# Nanobody variants against a dinitrogenase cofactor biosynthesis domain

The surface covered by this nanobody consisted of an exposed stretch of β-strand, a phenylalanine on another strand, and the proline-containing loops around them. It belonged to a bacterial dinitrogenase iron-molybdenum cofactor biosynthesis domain-containing protein. All structures and outcomes described here were predicted computationally, and none was measured.

Target sequence: MNIAISAAGPTLDSPVFDEFRRTPFLLIVNVDTMECTSIPHAAHEGSDTALADTVLEHRCEALITGKIGEEAFKILADDHVTRYVGSGLTAGMALEAMEARSLKLIRNPDGSDECNENHHEVEELQVCSGHTH

Starting nanobody (VHH, 123 residues): EVQLLESGGGEVQPGGSLRLSCAASGFTLSSYVMSWYRQAPGKQREWVSTIDPEGITFYAESVKGRFTISRDNAKNTLYLQMSSLRAEDTAVYYCARGTRNYILSPNSPSAVWGQGTLVTVKP

This is the structural model for those sequences.
């Protein structure tokens, strides 16, 4: 099972990065083996869809990040990649918190914590979209 | 075989400069993600800087603006130009080869490391 993490550096000791589109590294962690590989990323575009495609290409089940743009959010949500808030933690601490079910979900693409208010609301229920466990 | 050999370390005063070199053999350096790490006594190895095959560079926040990673493809050599050196930069500096696309973690058995070169910034 692979987990993607936005990070300021290439190791699990690195802080989670505050903006997905500008992350200098995307960590790919296999939680069964704890192998970590890091993909350096040059933030020169206004779009983060290539990063989202990379998360999908590595068959990640979740992404731990800070803020995420609407396009990348939609791509990941449509393909059932769960998004977690990891800001303020190192990548390794964020992984542990996700395993302990203590990370907050990213419910809206603009960083809002509001439930069931966004344009991607296809499920109709009173619950927030993007919940997966 | 595949080898990395660092050089250029030494003693320097605060505010001084050094250039580290890492000579690569057994592979084409420009085809790989290449990094510098450092290890202070009693601490874990800390990432410093990375250059990817396209020549795009990345820096740890603690060294940004003071250190410059570069390479000379004709000499198959990686460089770290260090300036405005501080006591906290005292460490053994290592170069490391990742994959063609990825940085490998410091404890990966697939990562290739040099033996290191000591940089001492005197008080």

Numbering is sequential along each chain and follows no antibody scheme. In the starting model, the binder's framework residue Trp47 lay against target Gly9, Pro10 and Phe25. From CDR2, Ile56 met target Ala42, with Phe58 resting nearby, while CDR3 ran alongside the target's strand. Each design was a single edit of the current lead, meaning the best-ranked sequence up to that point, and was compared with it.

## Design 1: p.Leu104Gln

Binder Leu104, in CDR3, only grazed target Thr37 and was replaced with glutamine. Predicted binding was much weaker, so the starting sequence remained the current lead. The variant could not be placed reliably on the target. Glutamine is similar in size but polar, which suggested that a nonpolar side chain mattered here, although so faint a contact hardly explained the loss.

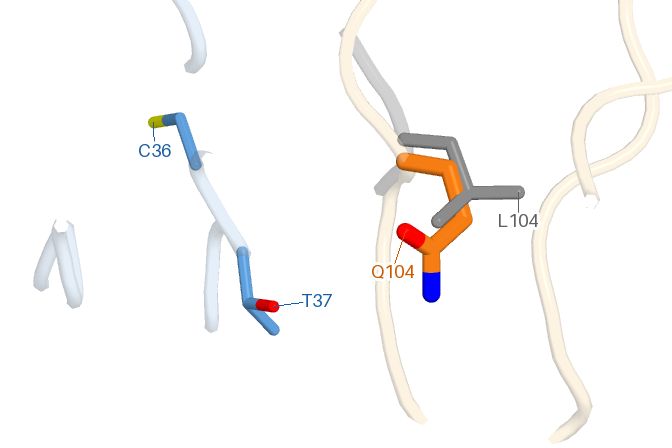
The p.Leu104Gln edit beside target Cys36 and Thr37, with the old side chain in gray, the new one in orange and target residues in blue. Throughout, dashed lines are the polar contacts of just the one model drawn; the description keeps to bonds found in a majority of the models.

## Design 2: p.Ile103Asp

Aspartate replaced CDR3 residue Ile103, whose side chain rested on target Pro10 and Phe25 while its backbone hydrogen-bonded to that of target Ser38. The design ranked far worse and was dropped. No dependable binding mode emerged. A carboxylate is costly to strip of water, and the nonpolar proline and phenylalanine rings probably offered nothing in return.

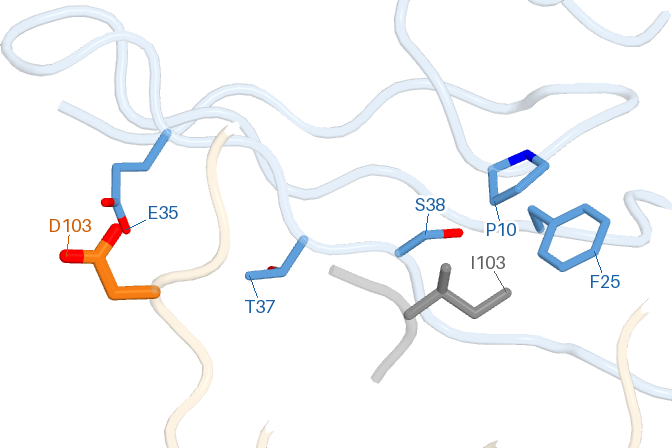
The p.Ile103Asp variant laid onto the earlier design's pose, with target Pro10, Phe25, Glu35, Thr37 and Ser38.

## Design 3: p.Tyr102Thr

Tyr102 of CDR3, which leaned on target Ile39 and hydrogen-bonded to target His58, was changed to threonine. This edit was predicted to be beneficial, and the design became the current lead. Thr102 lost the hydrogen bond and only brushed target Thr37, Ser38, Ile39 and Pro40, so the contacts did not account for the gain. One possibility was that a small, polar, β-branched residue suited an extended backbone lying close to the target's strand.

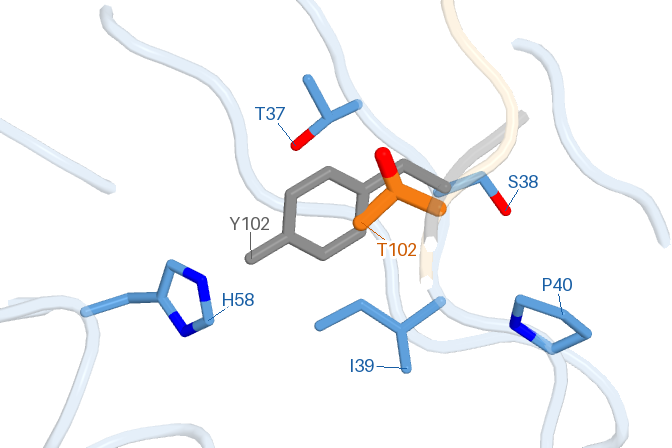
The p.Tyr102Thr edit with target Thr37, Ser38, Ile39, Pro40 and His58.

## Design 4: p.Asn101His

With Thr102 carried forward, histidine took the place of its CDR3 neighbour Asn101, which skimmed target Ser38, Ile39 and Pro40. Predicted binding was essentially unchanged, and the current lead kept its asparagine. His101 made the same marginal contacts. Both side chains are polar and can hydrogen-bond, which may have made them interchangeable at the rim of the interface.

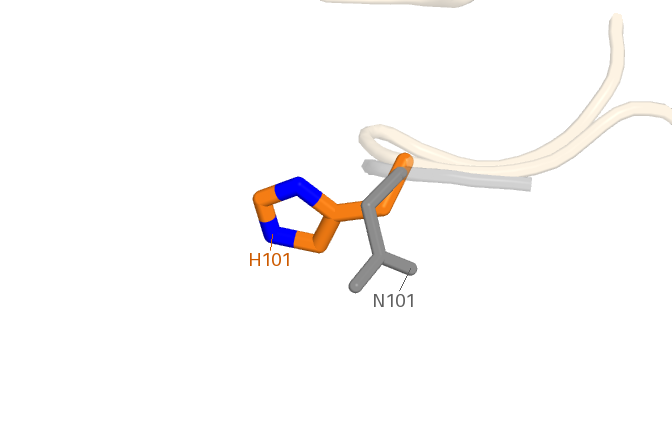
The p.Asn101His edit, with no target residue close enough to be drawn.

## Design 5: p.Thr102Leu

Binder Thr102, in light contact with the target from Thr37 to Pro40, was changed to leucine. The edit was expected to reduce affinity sharply and was not kept. The modelled complex was too uncertain for contacts to be read. Leucine lacks both the hydroxyl and the β-branch of threonine, and this comparison could not separate those features.

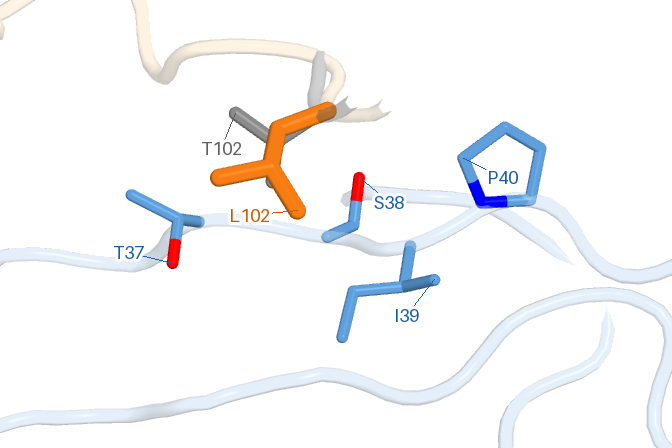
The p.Thr102Leu edit alongside target Thr37, Ser38, Ile39 and Pro40.

## Design 6: p.Phe58Val

In CDR2, valine replaced Phe58, whose ring sat against target Phe25, Pro40 and His41. The result ranked far below the current lead, with no trustworthy placement on the target. Valine is hydrophobic too, but it was probably too short to span the surface that the flat ring had covered.

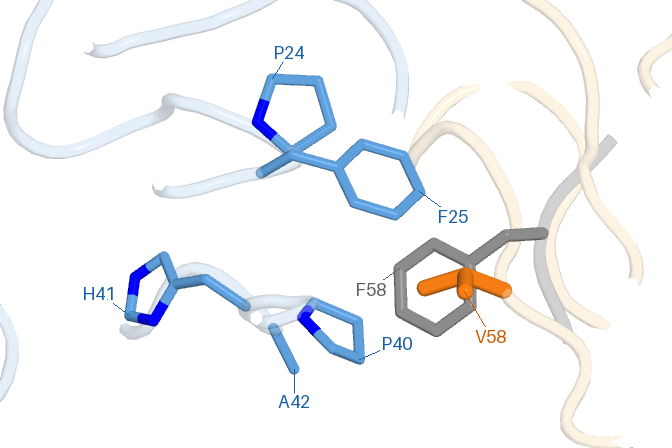
The p.Phe58Val edit with target Pro24, Phe25, Pro40, His41 and Ala42.

## Design 7: p.Ser108Thr

Ser108, further along CDR3, made a glancing contact with target Glu35 and was exchanged for threonine. The edit was predicted to be strongly deleterious, so serine stayed. The variant's position on the target was left unresolved. The original contact offered little explanation, but with the hydroxyl preserved, the added methyl group may have crowded the loop or shifted its backbone.

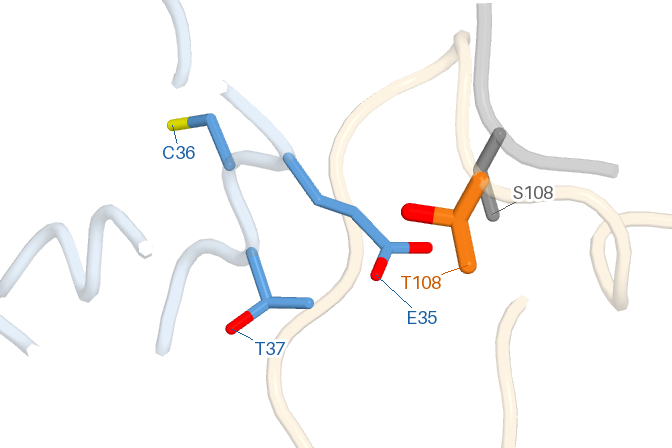
The p.Ser108Thr variant superposed on the earlier design's pose, near target Glu35, Cys36 and Thr37.

## Design 8: p.Leu104Phe

Phenylalanine was substituted for binder Leu104, which in the current lead lay just within reach of target Cys36 and Thr37. Predicted binding became far weaker, and the edit was discarded. No reliable complex was obtained. Taken with the glutamine result, this implied that hydrophobicity alone was insufficient and that leucine's shape also counted.

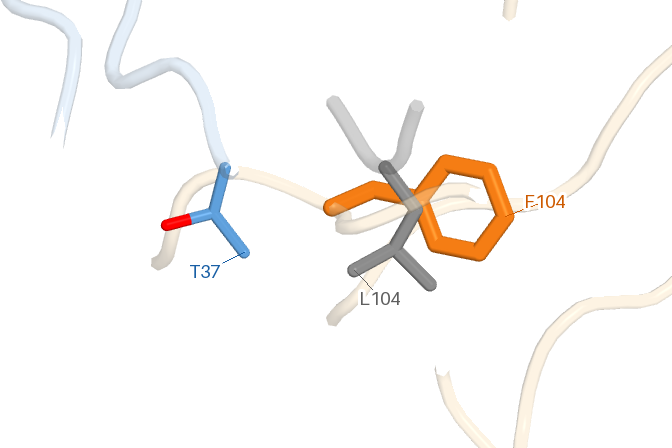
The p.Leu104Phe variant laid onto the earlier design's pose, beside target Thr37.

## Design 9: p.Asn101Leu

Binder Asn101, at the fringe of target Ser38, Ile39 and Pro40, was changed to leucine. This design ranked far worse, leaving the current lead in place. It had no well-defined docking geometry. Since the larger histidine had been tolerated, lost polarity was a likelier cause than bulk, perhaps because this side chain interacted with water or with its own loop.

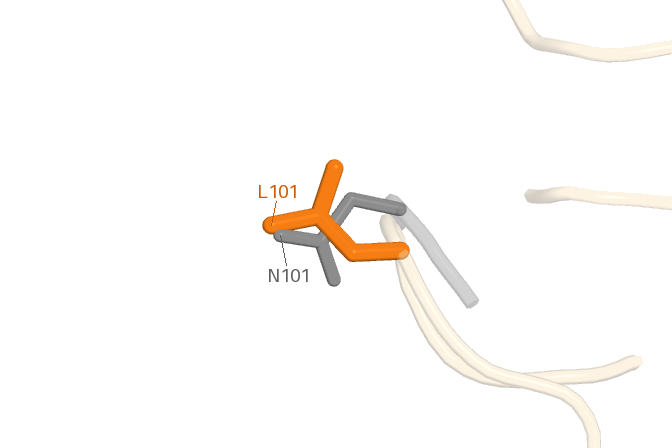
The p.Asn101Leu variant superposed on the earlier design's pose, with no target residue near enough to be drawn.

## Design 10: p.Leu104Trp

Tryptophan replaced binder Leu104, with its slight contacts to target Cys36 and Thr37. A large reduction in affinity was expected, and leucine was retained. The prediction did not settle on a credible arrangement. A polar residue and both aromatic ones had now fared badly here, which suggested that leucine filled a confined, nonpolar space and perhaps helped to shape CDR3.

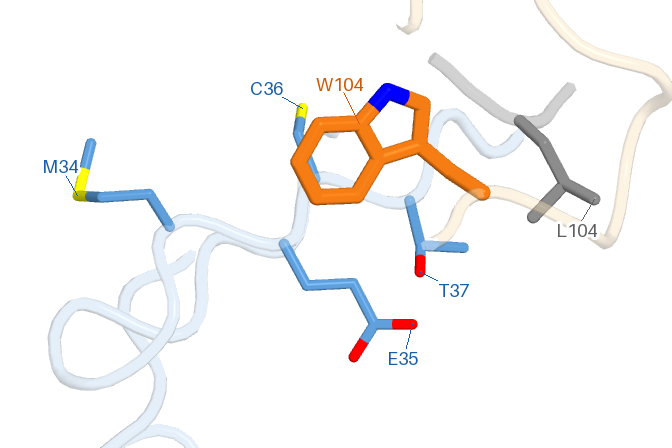
The p.Leu104Trp edit with target Met34, Glu35, Cys36 and Thr37.

## Design 11: p.Ile103Asp on the Thr102 background

Aspartate was introduced at binder position 103, this time next to Thr102. Ile103 still covered target Pro10 and Phe25 and paired with the backbone of target Ser38. The edit was again predicted to be highly deleterious and was set aside. As before, the binder could not be positioned with any certainty. Changing the neighbour had apparently done nothing to relieve the mismatch between a charge and a hydrophobic patch.

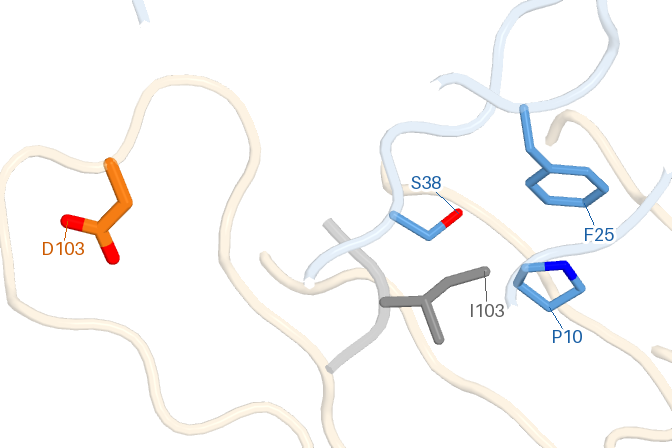
The p.Ile103Asp variant laid onto the earlier design's pose, with target Pro10, Phe25 and Ser38.

## Design 12: p.Ser105Thr

CDR3 residue Ser105, which formed a main-chain hydrogen bond with the main chain of target Cys36, became threonine. Predicted binding was much weaker than for the current lead, which stood. The model gave no dependable interface. Threonine could in principle make the same backbone bond, so the likely problem was its extra methyl group at a place where the chains approached closely.

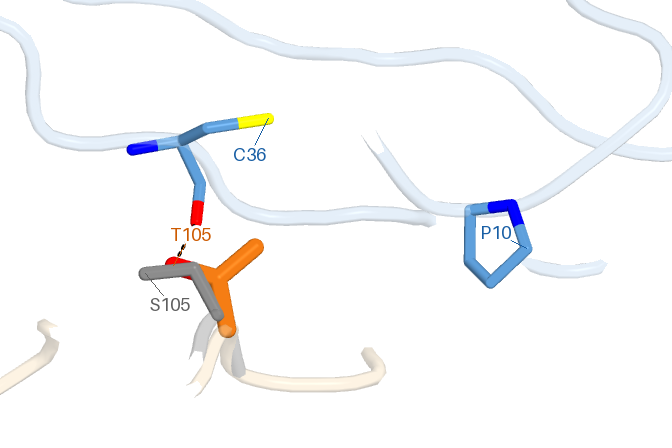
The p.Ser105Thr edit with target Pro10 and Cys36.

## Design 13: p.Phe58Asn

Asparagine replaced binder Phe58, removing the ring that lay on target Phe25, Pro40 and His41. The design ranked far worse and was not carried forward. Asn58 still met target Phe25, but the packing against Pro40 and His41 was gone. As with valine, a smaller side chain seemed unable to cover this patch, and a polar amide was probably a poor partner for its rings.

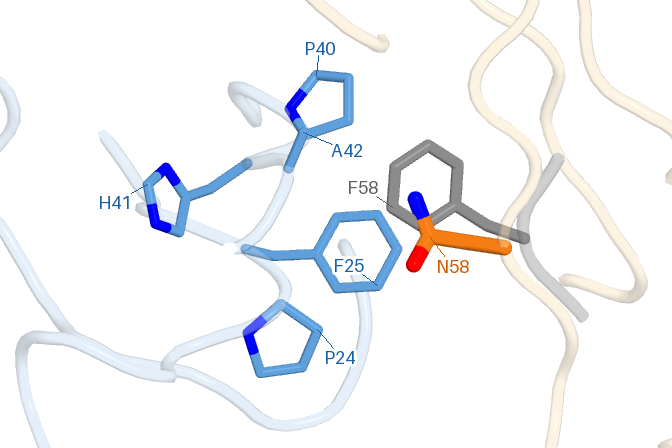
The p.Phe58Asn edit among target Pro24, Phe25, Pro40, His41 and Ala42.

## Design 14: p.Phe58Trp

Tryptophan replaced the same binder Phe58, at its contact with target Phe25, Pro40 and His41. The edit was expected to enhance affinity greatly, and this design, carrying p.Phe58Trp + p.Tyr102Thr, became the current lead. Trp58 preserved the phenylalanine's contacts, extended them to target Pro24, and was modelled as hydrogen-bonding to the target backbone at Pro24 and His41. The indole offers a broader flat face and an NH donor that phenylalanine lacks. Wider coverage and polar anchoring probably both contributed, although their shares could not be separated.

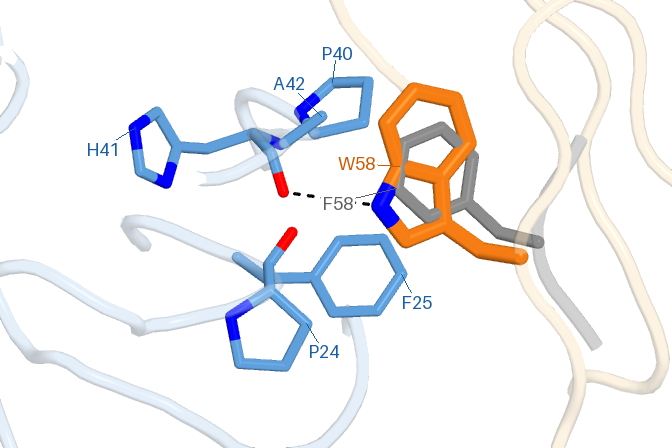
The p.Phe58Trp edit among target Pro24, Phe25, Pro40, His41 and Ala42.

## Design 15: p.Thr102Val

With Trp58 in place, binder Thr102 lightly touched target Ser38, Ile39 and Pro40, and it was changed to valine. Predicted binding was far weaker, so threonine was kept. Val102 pressed against target Thr37 and Ser38, but that closer contact did not explain the decline. Valine has nearly the shape of threonine, with a methyl in place of the hydroxyl, which pointed to the hydroxyl as the useful feature and suggested that β-branching alone was not enough.

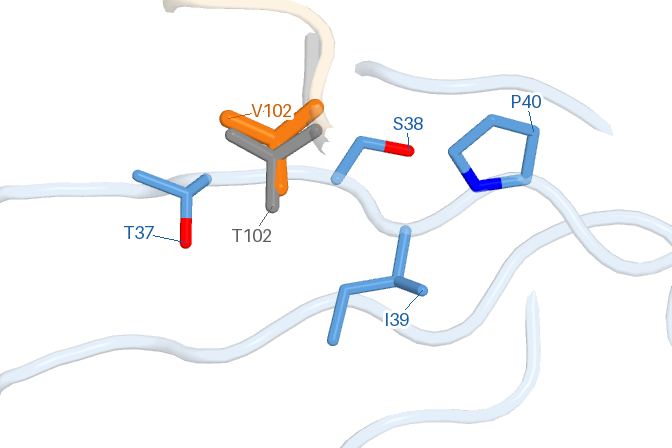
The p.Thr102Val edit alongside target Thr37, Ser38, Ile39 and Pro40.

## Design 16: p.Thr102Leu on the Trp58 background

Leucine replaced binder Thr102, which still skirted target Ser38, Ile39 and Pro40. The design ranked far worse, and the current lead was unchanged. Leu102 settled against target Ile39, while binder Trp58 lost its hydrogen bond to the backbone of target His41. A nonpolar residue here may have altered how the nanobody sat, with effects reaching CDR2. Both residues that had served in a lead at this position, tyrosine and threonine, carried a hydroxyl.

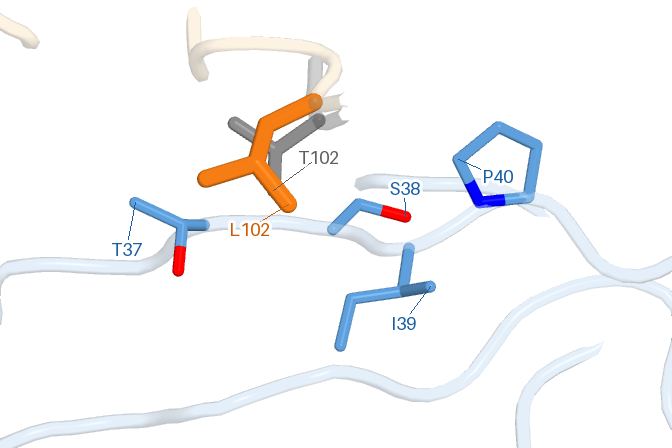
The p.Thr102Leu edit with target Thr37, Ser38, Ile39 and Pro40.

## The final design: p.Phe58Trp + p.Tyr102Thr

Design 14 was the best overall. It ranked far better than the starting nanobody, and its interface was predicted with confidence.

Final sequence: EVQLLESGGGEVQPGGSLRLSCAASGFTLSSYVMSWYRQAPGKQREWVSTIDPEGITWYAESVKGRFTISRDNAKNTLYLQMSSLRAEDTAVYYCARGTRNTILSPNSPSAVWGQGTLVTVKP

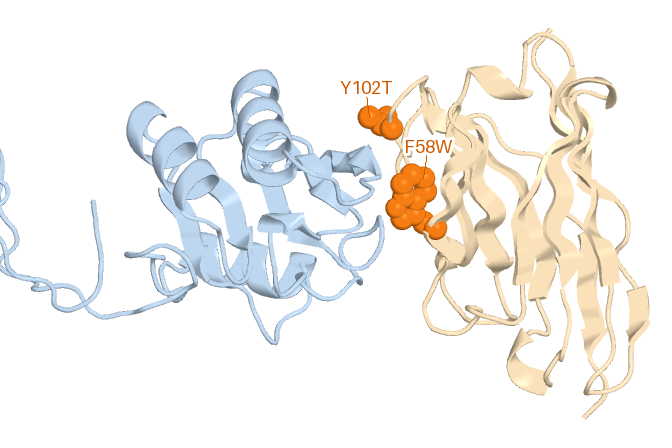
The whole final complex, with the target in pale blue, the binder in pale orange and the side chains changed by p.Phe58Trp + p.Tyr102Thr as orange spheres.

## What the predictions favored

The predictions favored a binder that surrounded target Phe25 and the nearby prolines with hydrophobic side chains. Binder Trp47 and Ile103 covered target Pro10 and Phe25, and binder Ile56 met target Ala42, although positions 47 and 56 were never varied. Binder position 58 called for a large aromatic residue, preferably tryptophan, which also hydrogen-bonded to the target backbone. Smaller residues there, or aspartate at binder position 103, were strongly disfavored.

Along the target's strand, the preferred CDR3 paired the backbone of Ile103 with that of target Ser38. It had a polar residue, asparagine or histidine, at 101, threonine at 102, leucine at 104, and serine at 105 and 108. The edits to avoid in this loop were leucine at 101, valine or leucine at 102, glutamine or a bulky aromatic at 104, and threonine at either serine. Several of these positions made only marginal contact with the target, yet predicted binding depended heavily on their size and polarity.